# Reading an Antibody Interface on ApaG, One Substitution at a Time

The target is the protein ApaG (the sequence shown may be one domain of it), and the binder is an antibody Fv made of a VH and a VL chain. No laboratory binding data enter this tutorial: every structure and every effect on binding is computed. Residues are numbered sequentially along each chain.

Target sequence: MNSTTTQGVTVSVSTSYLSEYSSPNQEHFVFAYRIDIRNHSEYTVKLLRRHWHIYDANGVVREVEGEGVVGQQPTLEPGDAHQYVSGCNLKTGIGKMRGTYLMERVADGRTFEVEIPEFTLVVPFRLN

Starting design, VH then VL: VH: DVQLQESGPSLVKPSQTLSLTCSVTGDSVTNYSWSWIRKFPGNRLEYMGYVDSRGKAKYNPSLKSRISITRDTSKNQYYLDLNSVTTEDTATYYCANRSGNYWGQGTLVTVSA VL: DIVLTQSPATLSVTPGNSVSLSCRASQSVGKDLHWYQQKSHESPRLLIKFASQLVSGIPSRFSGSGSGTDFTLSINSVETEDFGMYFCQQGKQFPYTFGGGTKLEIK

Computed backbone of the complex, before any changes:
């Protein structure tokens, strides 16, 4: 599990390979990633947007940017946490992801970016 | 302290483009998401759209391809362009940050032949 | 779009009395519901964020409650400067929407 803290907001990530949704013979490898976002700051913050960079071992880089996470823009009071699961597909069995969340402080509307720790996506059968 | 001020024409003819400027002082335009909100005669408020701190805009579907919200970080300003206006676009137009902490004074724009 | 219905449309009150204003959403907005005041010839002024969080500089006689679909703005001991329009606004789902407003006027 990878973890990074930005301005008191801790993002932790774990991954798993979804063999039941993957088709290696058709270059389709699906991974799940589990995110835990914990607010250890003194501010109430709202998650507005996500921005991902997805690196595939074939050299392709994709960017995904959008509002919220899994259809939600959670508001985290001091001490709150939010967890979600989402998926990513690759054309190879090896890659990595990194990104940011755009957060807004509720009290004054000021925004800041929270780092998502870089993490690898590797199919179990390529770990030999 | 963050302050906002709208500027632009008070009268626009039908089919023209309404262009407004919001000048931001007291903080950088890059530290907030910025919106345009309008109030029609009869006290109905409409959230027109916003541009976020990364420069990406989101628009009310009711306005579709008629609306553009942009910003200029070197001038610390953001803008509204509303194309093909009709008399139904007559309203008081406000700039505000997305969460509503700071508002401009509002500018009445009348669309009339 | 999420429709916000405010009631009553007009509320007449004698200064010193307390009032409650209602906002009802057509679907759940969680706590992402905000209250504004707008007096004649002024810009909207944010009073309450996220259903119940009083904005800095707003008098403590204002309070908010609710979650999901039913929300209330309460004013304890109304003062003469409190008369004007009150709007609720949801921030849960874009496009964000406003209620039709409640006019608070002197009885």
């Amino acid at each position: 599990m990878n973890s990074t803290t930005t301005q008191g907001v801790t993002v932790s990530v774990s991954t798993s390979y979804l063999s039941e949704y993957s088709s290696p013979n058709q270059e389709h490898f699906v991974f799940a990633y589990r995110i835990d976002i914990r607010n250890h700051s003194e501010y109430t913050v709202k998650l507005l947007r996500r921005h991902w960079h997805i690196y595939d071992a074939n050299g392709v880089v994709r960017e995904v940017e959008g509002e919220g996470v899994v259809g939600q823009q959670p508001t985290l009071e001091p001490g709150d946490a939010h967890q979600y699961v989402s998926g990513c597909n690759l054309k190879t069995g090896i890659g990595k992801m990194r990104g940011t969340y755009l957060m807004e402080r509720v009290a004054d509307g000021r925004t800041f970016e929270v780092e998502i720790p870089e993490f690898t996506l590797v199919v179990p059968f390529r770990l030999n | 302290d963050v302050q906002l001020q709208e500027s632009g024409p008070s009268l626009v003819k039908p089919s023209q483009t309404l262009s407004l400027t919001c000048s931001v002082t007291g903080d950088s335009v890059t530290n907030y998401s910025w919106s345009w909100i309008r109030k029609f005669p009869g006290n109905r408020l409409e959230y027109m759209g916003y541009v976020d701190s990364r420069g990406k805009a989101k628009y009310n579907p009711s306005l579709k391809s008629r609306i553009s919200i942009t910003r200029d970080t070197s001038k610390n300003q953001y803008y509204l362009d509303l194309n093909s206006v009709t008399t139904e676009d007559t309203a008081t137009y406000y700039c505000a940050n997305r969460s509503g902490n700071y508002w401009g004074q509002g500018t009445l724009v009348t669309v009339s032949a | 779009d999420i429709v916000l219905t405010q009631s009553p449309a007009t509320l007449s009150v004698t200064p010193g009395n307390s009032v409650s204003l209602s906002c009802r959403a057509s679907q759940s907005v969680g706590k992402d519901l905000h209250w504004y005041q707008q007096k004649s010839h002024e810009s909207p002024r944010l009073l309450i964020k996220f259903a119940s969080q009083l904005v800095s500089g707003i008098p403590s006689r204002f309070s908010g409650s609710g979650s999901g679909t039913d929300f209330t703005l309460s004013i304890n001991s109304v003062e003469t400067e409190d008369f004007g329009m009150y709007f609720c606004q949801q921030g849960k789902q874009f496009p964000y929407t406003f209620g039709g407003g409640t006019k608070l006027e002197i009885k």

## The site

The target offers a strongly charged surface. Its basic residues K46, R49 and R110 lie near the acidic E65, E67, E104 and E113, with a loop from V106 to D108 at one edge.

In the starting model, the VH does most of the charge pairing. D27 in CDR-H1 pairs with target R110, and D52 in CDR-H2 with R49. R54, K56 and K58, also in CDR-H2, reach E65, E113 and E67, while R98 in CDR-H3 meets E104. VH Y32 packs on G109 and R110. In the VL, D32 pairs with K46, and K49 and F50 touch the loop around V106.

Each round starts from the current lead, the best-ranked design so far. Try to answer each question before reading on.

## Round 1: VH positions 32 and 99

What's Y to L at VH position 32, together with S to R at VH position 99, likely to do to binding?

Result: Likely diminish it, by a clear margin, so the starting design remains the current lead. Y32 packs on target G109 and R110, while S99 makes only slight contact with E104 and G109. The model can't place the variant reliably, so its new contacts are unknown. One plausible factor is that leucine lacks the aromatic ring tyrosine lays against this patch.

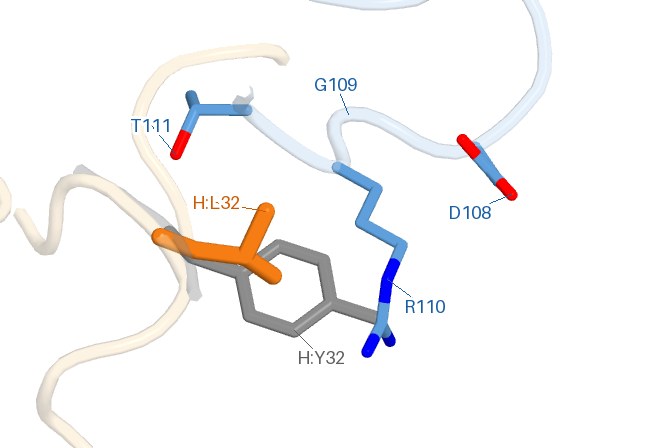
Y to L at VH position 32, the variant laid onto the earlier design's pose, with the old side chain gray, the new one orange and target residues D108, G109, R110 and T111 blue. In every panel, a dashed line is a polar contact in that particular model; the text follows the consensus of the predictions, so the two can differ.

## Round 2: VH positions 54 and 56

I would like to ask, if you don't mind, whether R to Y at VH position 54 plus K to D at VH position 56 is bad news for the binding of the binder.

Result: Yes, it's bad news in the prediction, clearly so, and the current lead stays. R54 bonds to target H51 and pairs with E65 and E113; K56 pairs with E65. No trustworthy placement emerges for the replacements. The likely problem is charge: the pair removes two positive side chains facing acidic residues and adds a negative one.

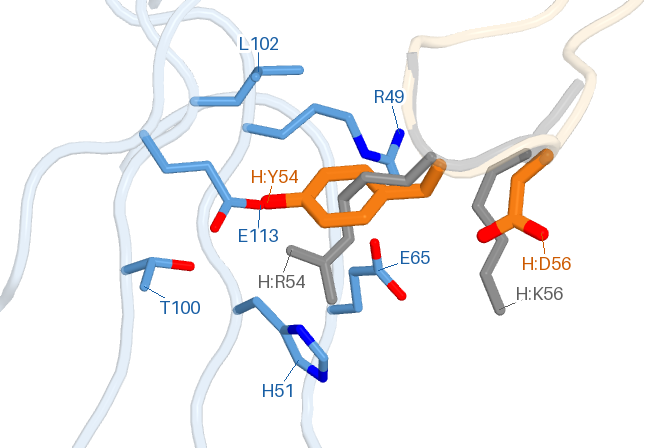
R to Y at VH position 54 and K to D at VH position 56, the variant laid onto the earlier design's pose, near target residues R49, H51, E65, T100, L102 and E113.

## Round 3: VH positions 31 and 53

What's the binding verdict on N to E at VH position 31 with S to R at VH position 53?

Result: Unfavorable: clearly weaker predicted binding, and the current lead is unchanged. N31 packs on target R110 and hydrogen-bonds with T111, partly through its backbone. S53 only grazes L102 and T111. The variant's pose is uncertain, so the contacts don't explain the loss; an acid near R110 might even have looked attractive on charge alone.

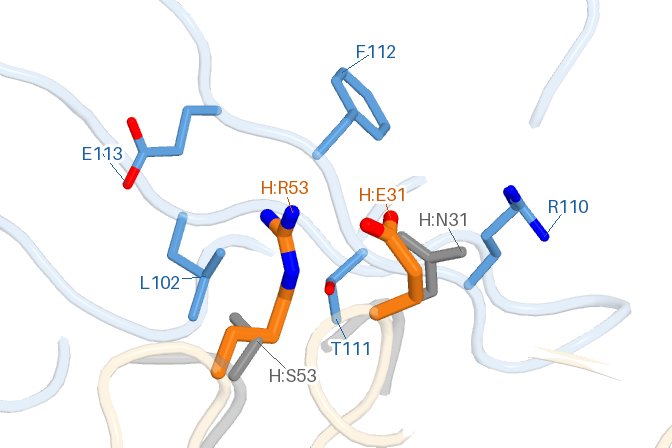
S to R at VH position 53 and N to E at VH position 31, the variant laid onto the earlier design's pose, near target residues L102, R110, T111, F112 and E113.

## Round 4: VH positions 27 and 53

Would D to W at VH position 27 and S to L at VH position 53 strengthen how the binder grips the target?

Result: No, the pair is predicted to weaken the grip clearly, and the current lead holds. D27 forms a salt bridge with target R110, and S53 again has little contact to lose. The model is unsure where the new side chains sit. Tryptophan carries no charge, so losing the partner for R110 is a reasonable suspect.

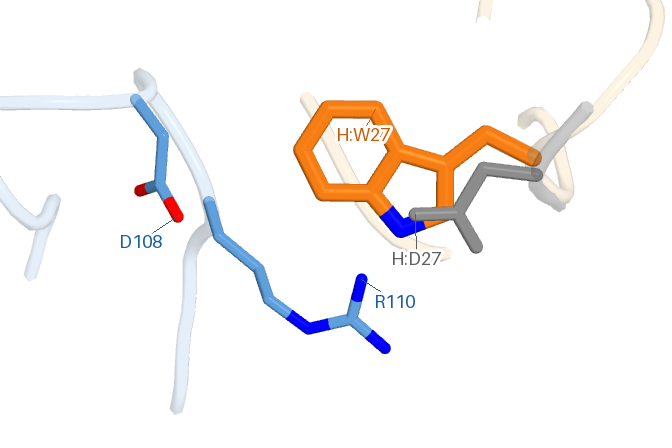
D to W at VH position 27, the variant laid onto the earlier design's pose, near target residues D108 and R110.

## Round 5: VH position 58 and VL position 91

Rate K to E at VH position 58 with G to D at VL position 91: helps, hurts, or neutral?

Result: Helps, by a large predicted margin, and both substitutions enter the current lead. K58 had paired with target E67. E58 pairs with R49 instead, though it also sits close to the like-charged E67. At VL position 91, in CDR-L3, glycine offered K46 only a backbone hydrogen bond; aspartate keeps that and adds a salt bridge. The new opposite charge beside K46 probably contributes, but this round can't divide the credit.

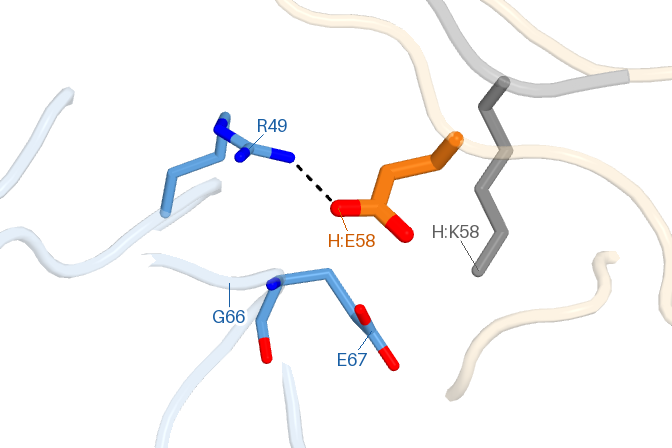
K to E at VH position 58, near target residues R49, G66 and E67.

## Round 6: VH position 32 and VL position 92

What's Y to S at VH position 32, along with K to Y at VL position 92, likely to do to binding?

Result: Likely diminish it, by a large margin, so the current lead stays. VH Y32 still packs on target G109 and R110, and VL K92 packs on Q72 and shares a backbone hydrogen bond with Q73. The variant has no dependable pose. Serine is much smaller than tyrosine and has no ring, which may leave the G109 and R110 patch poorly covered.

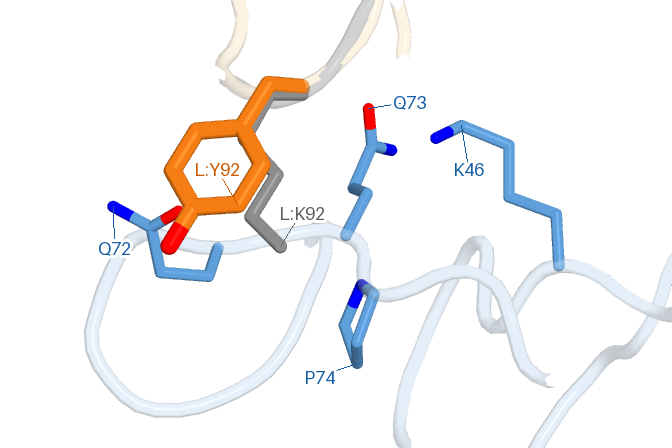
K to Y at VL position 92, the variant laid onto the earlier design's pose, near target residues K46, Q72, Q73 and P74.

## Round 7: VH positions 58 and 98

I would like to ask, if you don't mind, whether E to R at VH position 58 with R to Y at VH position 98 is bad news for the binding of the binder.

Result: Yes, it's very bad news by prediction, and the current lead is kept. R58 gives up target R49 and finds E63, E65 and H51. Y98 loses R98's salt bridge with E104 and packs on L102 instead. The whole pose shifts, and VL D32 loses its pairing with K46. Removing the positive charge opposite E104 may matter, but the shift blurs any single cause.

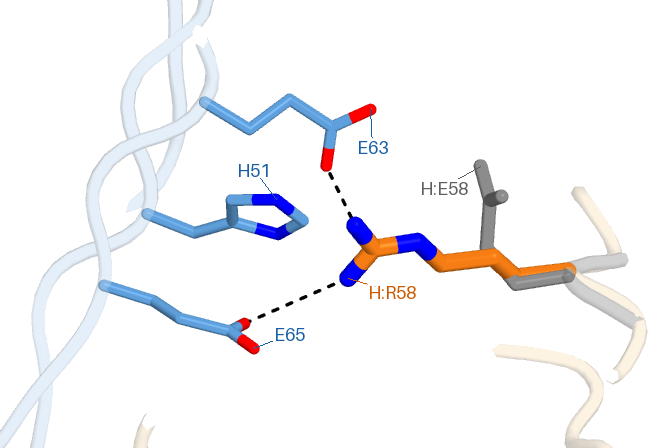
E to R at VH position 58, the old binder laid onto the new pose, near target residues H51, E63 and E65.

## Round 8: VL positions 94 and 96

What's the binding verdict on F to L at VL position 94 plus Y to N at VL position 96?

Result: Indifferent: no real change is predicted, and the current lead is retained. L94 packs on target E67, which F94 hardly met. N96 has no lasting contact, whereas Y96 packed on and bonded to Q73. Nearby, VH Y50 trades its hydrogen bond to Q73 for one to E67. Perhaps these small gains and losses cancel.

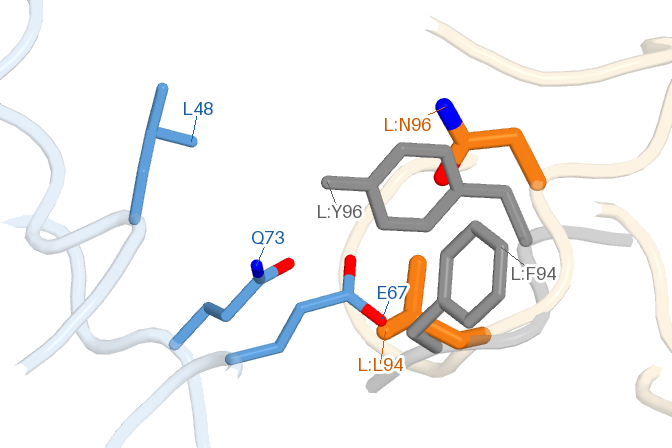
F to L at VL position 94 and Y to N at VL position 96, near target residues L48, E67 and Q73.

## Round 9: VH position 101 and VL position 91

Would N to V at VH position 101 and D to G at VL position 91 strengthen how the binder grips the target?

Result: No, it is predicted to weaken the grip greatly, and the current lead stands. N101, in CDR-H3, touches the target's V106 to G109 stretch lightly; V101 keeps only a trace of contact, with A107. G91 retains the backbone hydrogen bond to K46 but loses the salt bridge. That missing negative charge is a likely contributor.

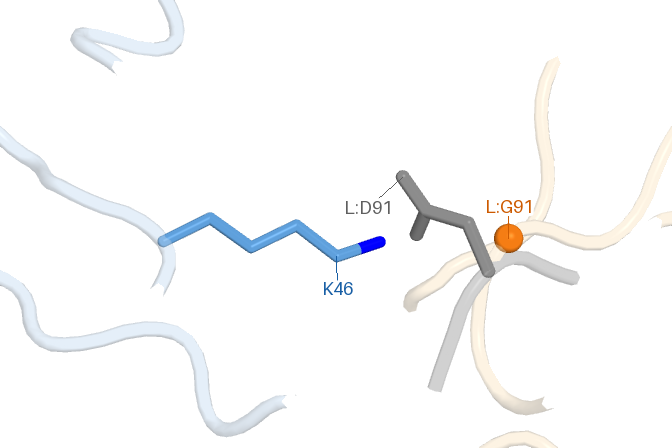
D to G at VL position 91, near target residue K46.

## Round 10: VL positions 91 and 92

Rate D to L at VL position 91 with K to R at VL position 92: helps, hurts, or neutral?

Result: Hurts, by a large predicted margin, and the current lead remains. D91 pairs with target K46, while K92 contacts Q72 and Q73. The model finds no reliable arrangement for the new pair. Leucine can't offer K46 an opposite charge, which may explain part of the loss; arginine's share is unknown.

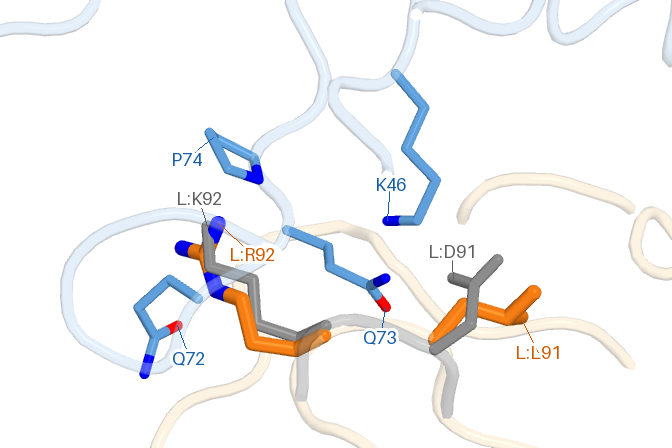
K to R at VL position 92 and D to L at VL position 91, the variant laid onto the earlier design's pose, near target residues K46, Q72, Q73 and P74.

## Round 11: VH position 32 and VL position 53

What's Y to F at VH position 32, together with Q to M at VL position 53, likely to do to binding?

Result: Likely diminish it, by a large margin, leaving the current lead in place. Yet F32 still packs on target G109 and R110, and M53 packs on V106, where Q53 had only a light touch. VH R98 does lose its packing on K46, but the contacts don't account for so large a drop.

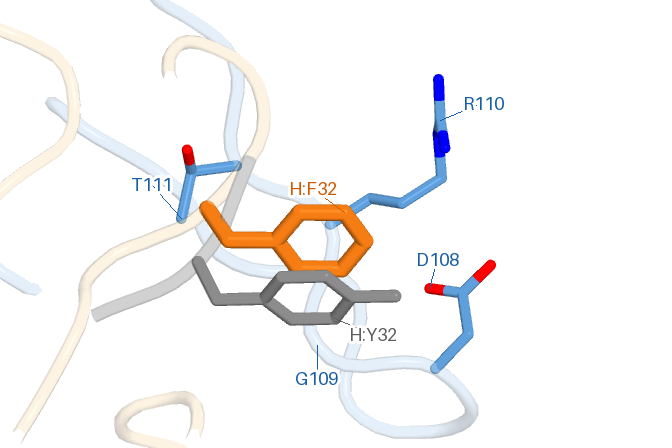
Y to F at VH position 32, near target residues D108, G109, R110 and T111.

## Round 12: VH positions 32 and 58

I would like to ask, if you don't mind, whether Y to W at VH position 32 with E to W at VH position 58 is bad news for the binding of the binder.

Result: No, neither good nor bad is predicted, and the current lead isn't replaced. W32 packs on target G109 and R110 and also reaches D108. W58 loses the salt bridge with R49 but packs on R49, G66 and E67. Broad aromatic contact may make up for the lost charge.

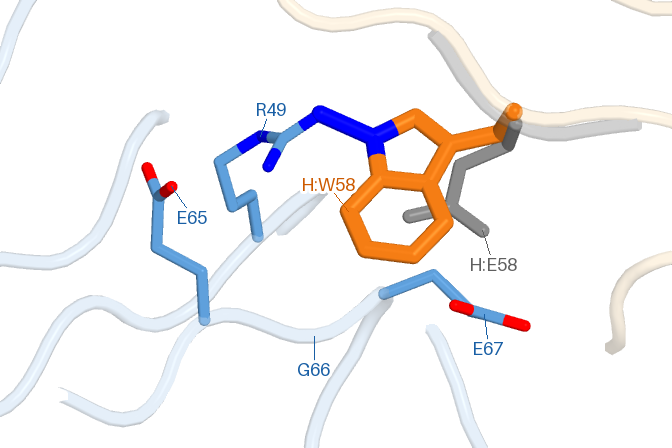
E to W at VH position 58, near target residues R49, E65, G66 and E67.

## Round 13: VH position 58 and VL position 91

What's the binding verdict on E to R at VH position 58 plus D to G at VL position 91?

Result: Unfavorable: much weaker predicted binding, so the current lead holds. R58 pairs with target E67, much as the original K58 did, and gives up R49. G91 again keeps only its backbone hydrogen bond to K46. Losing the acid beside K46 is a likely part of the damage, though the two changes can't be separated here.

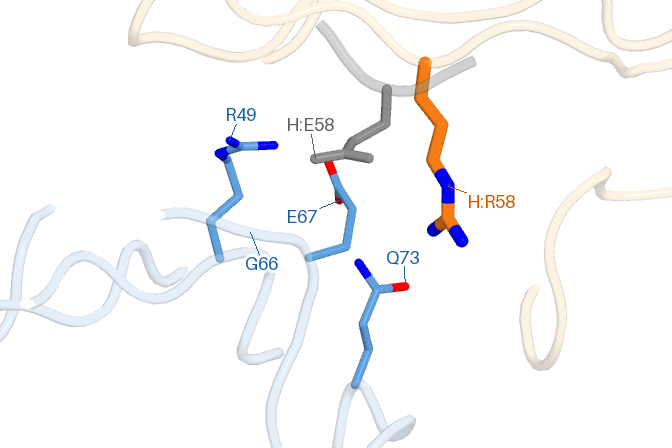
E to R at VH position 58, near target residues R49, G66, E67 and Q73.

## Round 14: VH position 54 and VL position 91

Would R to G at VH position 54 and D to M at VL position 91 strengthen how the binder grips the target?

Result: No, the prediction is a much weaker grip, and the current lead is untouched. R54 bonds to target H51 and pairs with E113; D91 pairs with K46. The variant's pose is unclear, but neither glycine nor methionine carries a charge, so both pairings probably disappear.

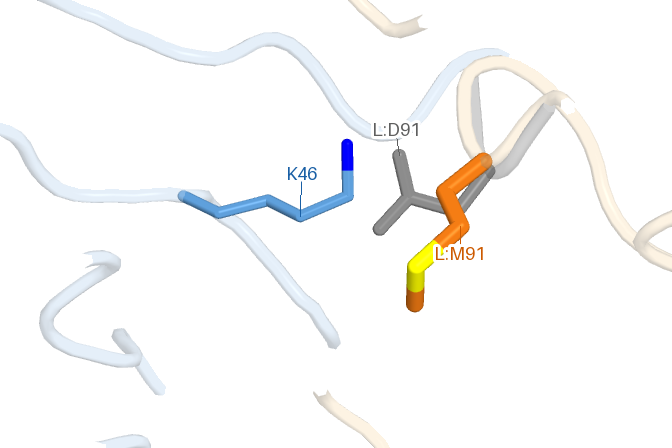
D to M at VL position 91, the variant laid onto the earlier design's pose, near target residue K46.

## Round 15: VH position 101 and VL position 32

Rate N to D at VH position 101 with D to Q at VL position 32: helps, hurts, or neutral?

Result: Helps, by a large predicted margin, and both substitutions join the current lead. D101 packs on target D108, where N101 made only light contacts. In CDR-L1, Q32 gives up D32's salt bridge with K46 and bonds to Q73. VH Y50 now bonds to R49 and E67. The contacts don't settle why this wins: D101 sits beside another acid, and a salt bridge is lost.

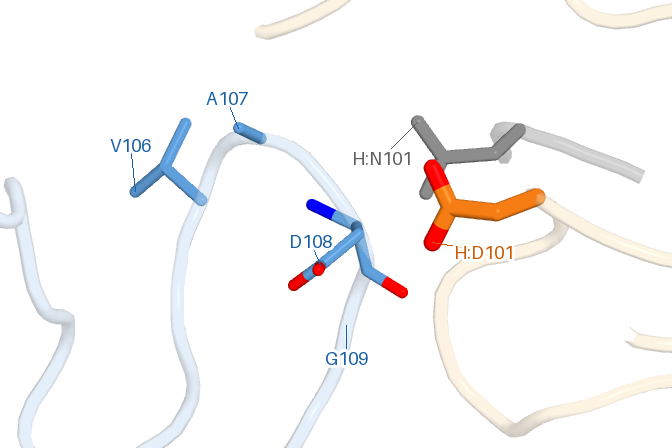
N to D at VH position 101, near target residues V106, A107, D108 and G109.

## Round 16: VH positions 31 and 101

What's N to Q at VH position 31, along with D to E at VH position 101, likely to do to binding?

Result: Likely diminish it, by a large margin, and the current lead stays. Q31 bonds to target R110 and keeps a backbone hydrogen bond with T111, but loses N31's packing on R110. E101 leaves D108 and only brushes V106. Since glutamate has aspartate's charge, its greater length may be what fits poorly.

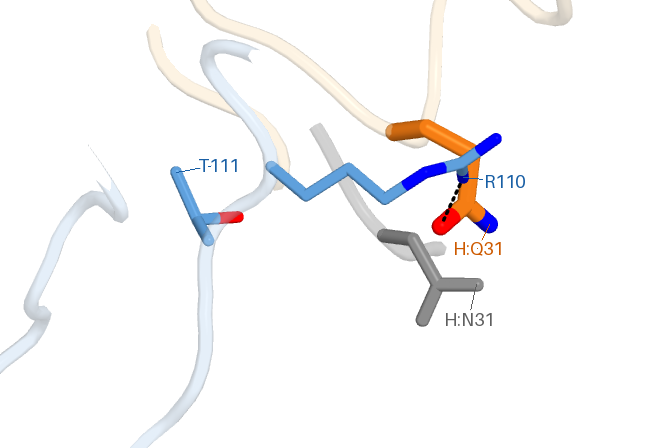
N to Q at VH position 31, near target residues R110 and T111.

## The final design

The overall best is the lead from round 15. It differs from the start by K to E at VH position 58, N to D at VH position 101, D to Q at VL position 32 and G to D at VL position 91, and it is predicted to bind far better than the start.

Final design, VH then VL: VH: DVQLQESGPSLVKPSQTLSLTCSVTGDSVTNYSWSWIRKFPGNRLEYMGYVDSRGKAEYNPSLKSRISITRDTSKNQYYLDLNSVTTEDTATYYCANRSGDYWGQGTLVTVSA VL: DIVLTQSPATLSVTPGNSVSLSCRASQSVGKQLHWYQQKSHESPRLLIKFASQLVSGIPSRFSGSGSGTDFTLSINSVETEDFGMYFCQQDKQFPYTFGGGTKLEIK

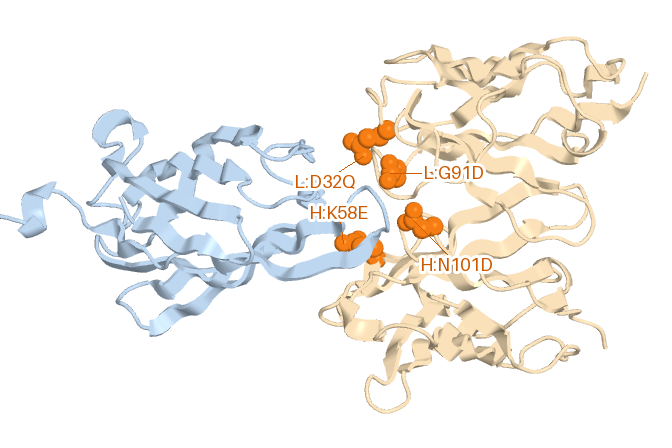
The whole final complex, with the target pale blue, the binder pale orange, and the side chains that differ from the start shown as orange spheres.

## What this target wants from a binder

The predictions favor matching charge to charge. Target K46 wants an acid at VL position 91: glycine, leucine and methionine there all belong to pairs that fare much worse. The acidic patch of E65, E113 and E104 favors keeping basic side chains at VH positions 54, 56 and 98, while D27 and D52 in the VH suit R110 and R49.

VH position 58 is subtler. Glutamate facing R49 is part of a winning pair, arginine appears in two heavily losing ones, and tryptophan in a neutral one, so a broad aromatic may also serve.

At VH position 32, an aromatic ring over G109 and R110 looks sensible. Tryptophan is tolerated, but phenylalanine's poor showing, alongside a VL change, warns that a ring alone may not be enough. VH N31 is best left alone, as is VL K92. At VH position 101, aspartate is favored over the longer glutamate, for reasons the contacts leave open.

What to avoid, on these predictions, is stripping charge from the salt bridges at VH positions 27, 54 and 98 or VL position 91, or reversing it at VH position 56. The exception is VL position 32, where glutamine replaces a paired aspartate in a winning design that already has D91 beside K46. Because every round changes two residues at once, each lesson about a single position remains an inference.